# Fitting an antibody to bullfrog oocyte ribonuclease

An arginine stands out on the oocyte ribonuclease of the bullfrog *Aquarana catesbeiana*. Both chains of our starting antibody Fv meet this side chain, VH with aspartates and VL with a leucine.

The target sequence: QNWATFQQKHIINTPIINCNTIMDNNIYIVGGQCKRVNTFIISSATTVKAICTGVINMNVLSTTRFQLNTCTRTSITPRPCPYSSRTETNYICVKCENQYPVHFAGIGRCP

The starting antibody: VH: QVQLVQSGAEVKKPGASVKVSCKAFGYDPDHYDIHWVRQAPGQGLEWVGWIRFFNGVTNYAQKFQGRVTMTRDTSISTAYMELSRLRSDDTAVYYCARDDLYLDNLDIWGQGTMVTVSS VL: DIQMTQSPSSVSASVGDRVTIACRASESIYTNLNWYQQRPGKAPQLLIYAASSLQSGVPSRFSGSGSGTDFTLTINSLQPEDFATYYCQQLYSYAPTFGGGTKLEIK

The structures and all effects on binding come from computation, with nothing measured at the bench. Numbering runs sequentially along each chain. Antibody residues are marked VH or VL, and unmarked ones, like that arginine, Arg36, belong to the target. Each variant is built on the current lead and compared with it.

## CDR-H3 beside Val37 and Phe104

What does VH Y102I do to a CDR-H3 position whose tyrosine rests against Val37 and Phe104 and hydrogen-bonds to Thr39? The variant ranks far lower, and the antibody cannot be placed reliably. Isoleucine has neither ring nor hydroxyl, which may matter in these surroundings. The starting design remains the lead.

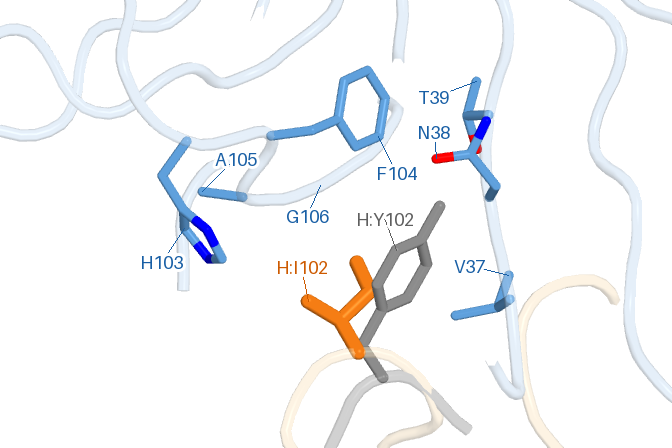
VH Y102I near Val37, Thr39 and Phe104, with the old side chain gray, the new one orange and target residues blue. Here and below, any dashes link polar atoms that lie close in one sampled model; a bond that most other predictions lack is treated as absent in the text.

## CDR-H2 and the light-chain loops

How does VH F54D + VL Y30T fare, when the phenylalanine lies along Ser84, Ser85 and Arg86 and the tyrosine leans on Gly31? Predicted affinity is about the same, and the lead stays. VH Asp54 forms a salt bridge with Arg86, while VL Thr30 only grazes Gly31. The charge pair may offset the lost aromatic packing.

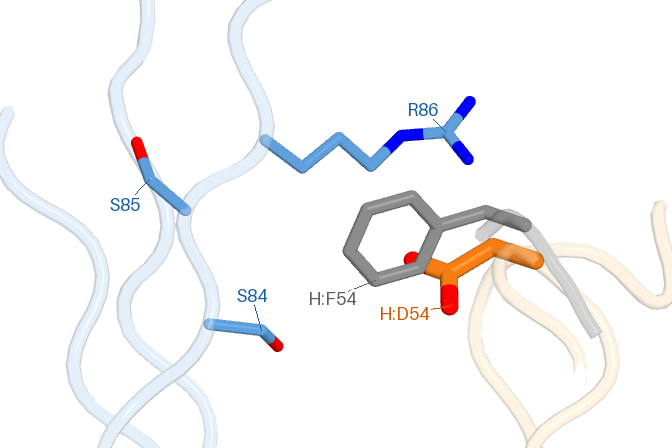
VH F54D beside Ser84, Ser85 and Arg86.

What about VH R52F + VH N55I + VL Y30D? VH Arg52 lies against Thr72 and hydrogen-bonds to Ser84 and the backbone of Thr72 and Arg73. VH Asn55 also bonds to Ser84, and VL Tyr30 meets Gly31. The combination is expected to hurt. VH Phe52 still contacts Thr72, but VH Ile55 merely brushes Thr74, VL Asp30 has no stable partner, and the antibody shifts. Stripping polar groups from both CDR-H2 positions may contribute, though the substitutions cannot be judged separately.

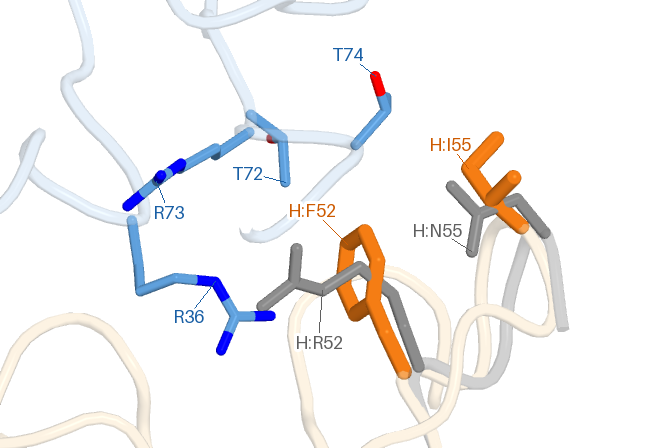
VH R52F + VH N55I near Arg36, Thr72, Arg73 and Thr74, with the old antibody overlaid on the new pose.

What follows from VH F54A + VL L91D, replacing the ring along Ser84 to Arg86 and the leucine against Arg36? Predicted affinity is much lower. VH Ala54 makes no lasting contact, and VL Asp91 hardly reaches Arg36 despite their opposite charges. Either substitution could be responsible, since each gives up packing without gaining a salt bridge.

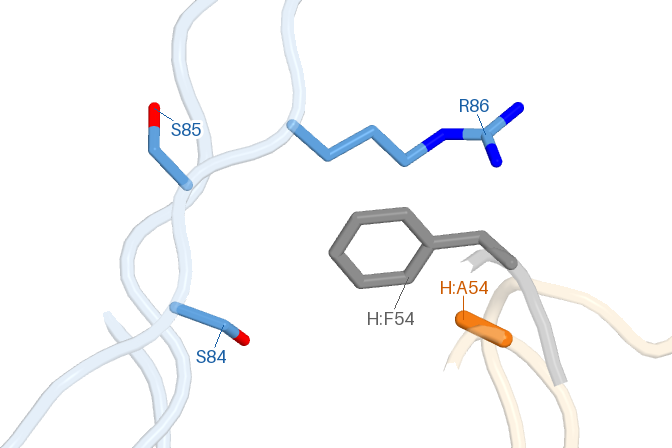
VH F54A beside Ser84, Ser85 and Arg86.

How does VL S93L play out in CDR-L3, where the serine just skims Ile76? The predicted effect is strongly negative, and no dependable binding position emerges. Leucine might crowd the interface or disturb the loop, but the serine's faint contact does not explain the result.

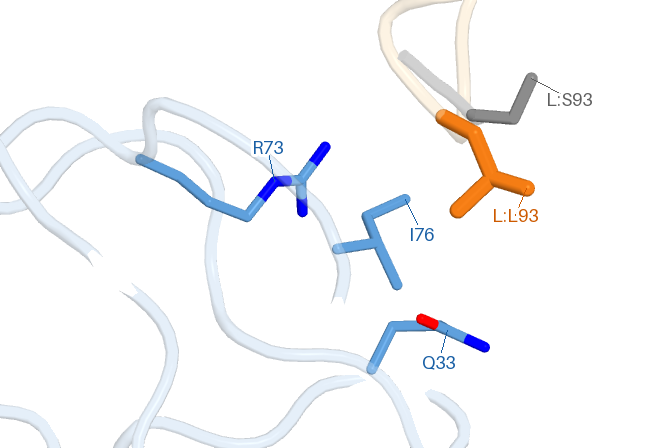
VL S93L near Gln33, Arg73 and Ile76, with the old antibody overlaid on the new pose.

What happens with VH R52H alone, given the arginine's hydrogen bonds to Thr72, Arg73 and Ser84? The ranking hardly moves, and the variant is not kept. Histidine stays against Thr72 without those bonds, while salt bridges appear from VH Asp28 to Arg86 and from VH Asp33 to Arg36. The arginine's bonds therefore seem replaceable, perhaps because other contacts compensate.

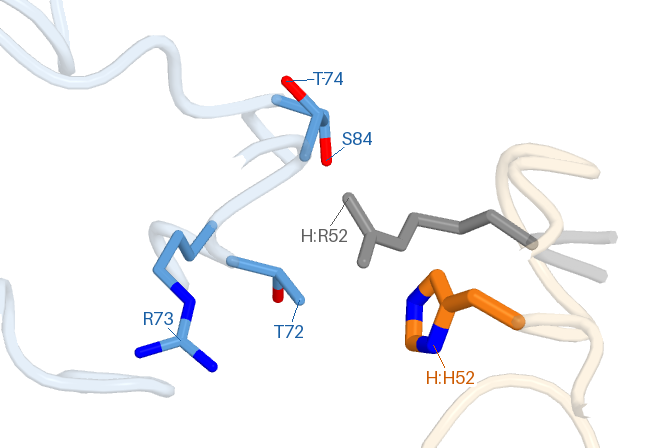
VH R52H among Thr72, Arg73, Thr74 and Ser84.

## CDR-H3 around Arg36

What does VH L101P change, where the leucine touches Thr72? This variant ranks higher and becomes the current lead. Proline keeps Thr72 and also nestles against Arg36 and Val37. Arg36 gains a salt bridge with VH Asp33 and a hydrogen bond with VL Tyr94, although it leaves VL Leu91 and now sits near the positive VH Arg52. Proline restricts the backbone and may hold the loop in a shape that suits this patch.

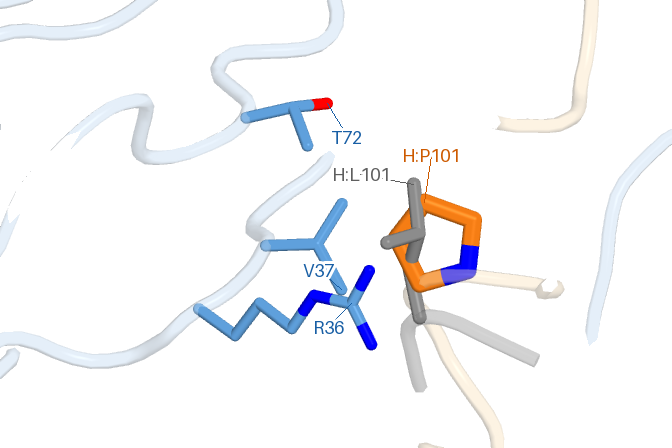
VH L101P beside Arg36, Val37 and Thr72.

With proline next door, how does VH Y102I fare? Here the tyrosine contacts Val37 and Phe104 and hydrogen-bonds to Thr39, including its backbone. Predicted affinity is again far lower, and the antibody's placement is uncertain. Proline alone apparently cannot make up for the missing tyrosine.

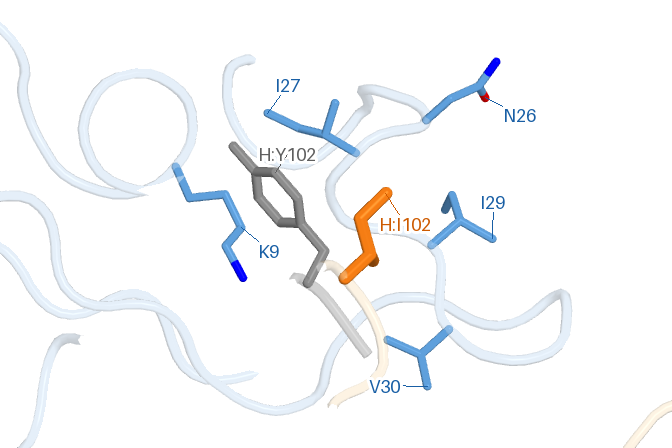
VH Y102I with Lys9, Asn26, Ile27, Ile29 and Val30, the old antibody overlaid on the new pose.

And VH R52Q + VH Y102I + VH D104E? The arginine bonds to Thr72, Arg73 and Ser84 while lying near Arg36, the tyrosine meets Val37, Thr39 and Phe104, and the aspartate pairs with Arg36. Together the substitutions are expected to help, and all are carried forward.

VH Gln52 keeps a hydrogen bond to the Arg73 backbone, VH Ile102 rests on Phe104, and VH Glu104 lies against Arg36 with the salt bridge intact. Removing a positive charge near Arg36 plausibly relieves repulsion, but no single substitution can take the credit. The isoleucine that ranks so poorly alone is tolerated in this company.

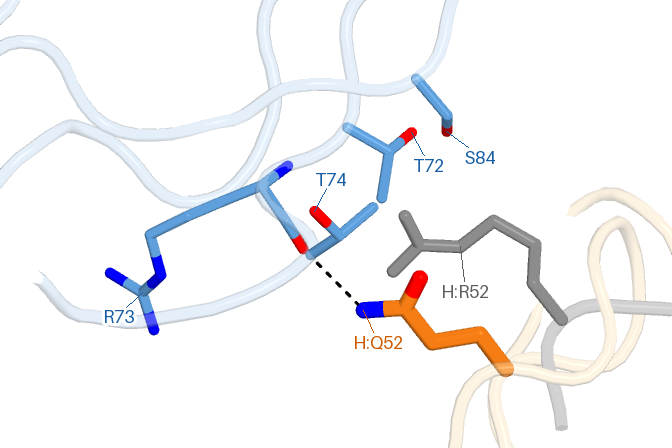
VH R52Q among Thr72, Arg73, Thr74 and Ser84.

## CDR-H1, CDR-L3 and their neighbors

What comes of VH H31L + VH D99G + VL Y30Q? The histidine hydrogen-bonds to Arg86 and Glu88 and touches Ile107, the aspartate forms a salt bridge with Arg36, and the tyrosine meets Gly31. The variant ranks much lower, with no trustworthy model of the complex. Leucine cannot supply the histidine's side-chain hydrogen bonds, and glycine has no charge, so either loss could matter, as could the VL substitution.

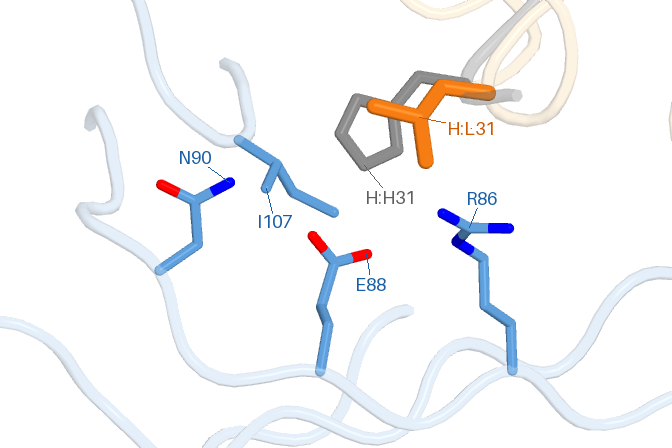
VH H31L near Arg86, Glu88, Asn90 and Ile107.

Where does VH N105T + VL Y94D land? The asparagine has no consistent target contact, while the tyrosine bonds to the Thr74 backbone and lies over Ser75 and Ile76. Predicted affinity is higher, and this becomes the current lead. VL Asp94 stays against Ser75 and Ile76, bonds to the Ile76 backbone and forms a salt bridge with Arg73, although VH Glu104 loses its bridge to Arg36. VH Thr105 still has no regular partner, making the aspartate the likelier contributor.

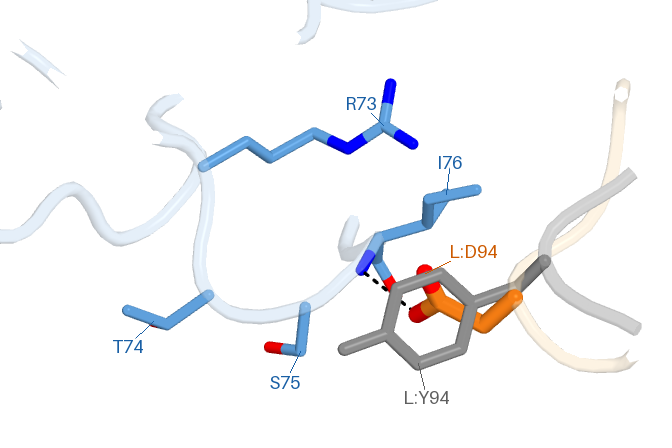
VL Y94D beside Arg73, Thr74, Ser75 and Ile76.

What is the effect of VH H31W + VH D99Y + VL Y30H, replacing the histidine at Glu88 and Ile107, the aspartate at Arg36 and the tyrosine at Gly31? It is expected to hurt badly, and the antibody finds no convincing position. Added bulk may play a part, but both variants at this trio of positions remove the histidine and the acid facing Arg36, suggesting a shared cause that neither isolates.

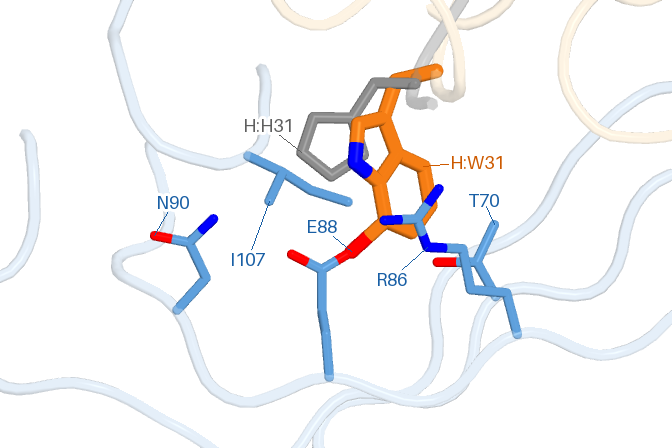
VH H31W near Thr70, Arg86, Glu88, Asn90 and Ile107.

## The contacts at Arg73 and Val37

What does VL D94V do, given that the aspartate pairs with Arg73, touches Ser75 and bonds to the Ile76 backbone? The predicted effect is negative, so aspartate stays. Valine is similar in size but keeps only the packing against Ile76. That points to the aspartate's polar interactions as the useful feature.

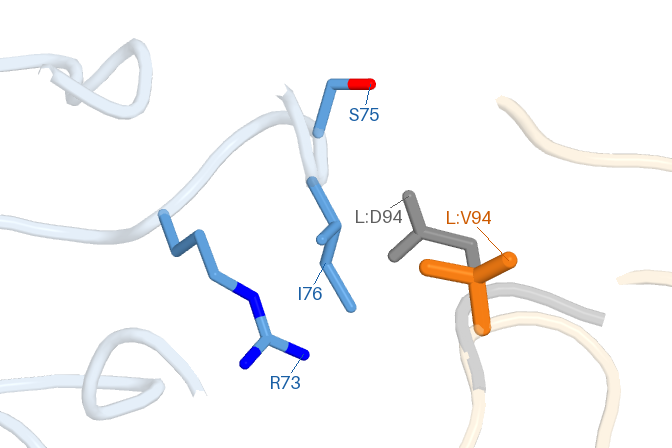
VL D94V beside Arg73, Ser75 and Ile76.

How does VH P101L fare, putting leucine back where proline now contacts Arg36 and Val37? It ranks lower, and proline is retained. Leucine reaches only Val37, and neighboring VH Ile102 loses Phe104, even though VH Glu104 regains its salt bridge. This fits the idea that proline positions the surrounding loop.

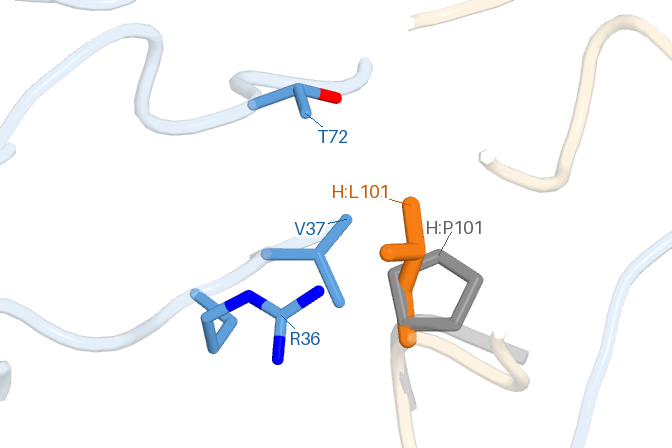
VH P101L beside Arg36, Val37 and Thr72.

## The whole interface

The best design carries VH R52Q + L101P + Y102I + D104E + N105T and VL Y94D. It ranks far higher than the start, and its interface is predicted with confidence.

Its sequence: VH: QVQLVQSGAEVKKPGASVKVSCKAFGYDPDHYDIHWVRQAPGQGLEWVGWIQFFNGVTNYAQKFQGRVTMTRDTSISTAYMELSRLRSDDTAVYYCARDDPILETLDIWGQGTMVTVSS VL: DIQMTQSPSSVSASVGDRVTIACRASESIYTNLNWYQQRPGKAPQLLIYAASSLQSGVPSRFSGSGSGTDFTLTINSLQPEDFATYYCQQLYSDAPTFGGGTKLEIK

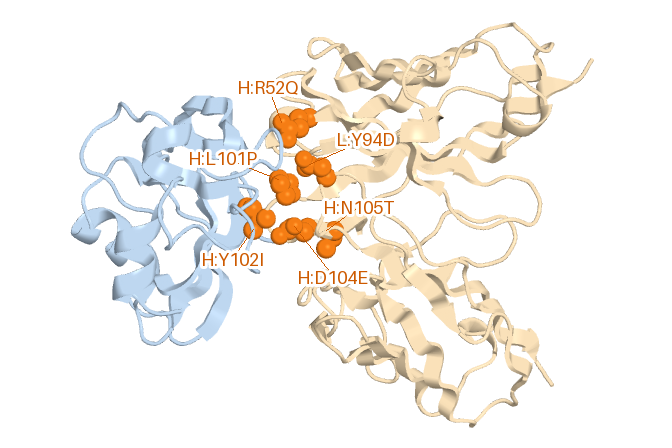
The final complex, with the target pale blue, the antibody pale orange and side chains that differ from the start as orange spheres.

The predictions favor well-placed acids facing the target's arginines: VH Asp33 and VH Asp99 at Arg36, and VL Asp94 at Arg73. They also favor proline at VH 101 against Arg36 and Val37, followed by a hydrophobic side chain on Phe104. VH Pro101 and VL Asp94 have the clearest support, because single substitutions test them.

Around these, the preferred design has a neutral, polar VH Gln52 at the Arg73 backbone, VH Asn55 bonding to Ser84, and VH His31 offering a hydrogen bond to Glu88 and a ring against Ile107. At VH 54, either phenylalanine or aspartate appears able to engage Arg86. This evidence comes mostly from combined substitutions.

The predictions argue against leucine at VL 93 or VH 101, valine at VL 94, and VH Y102I on its own. They also disfavor the combinations that replace VH His31 and VH Asp99, make VH 52 and 55 both hydrophobic, or strip packing from VH 54 and VL 91 together.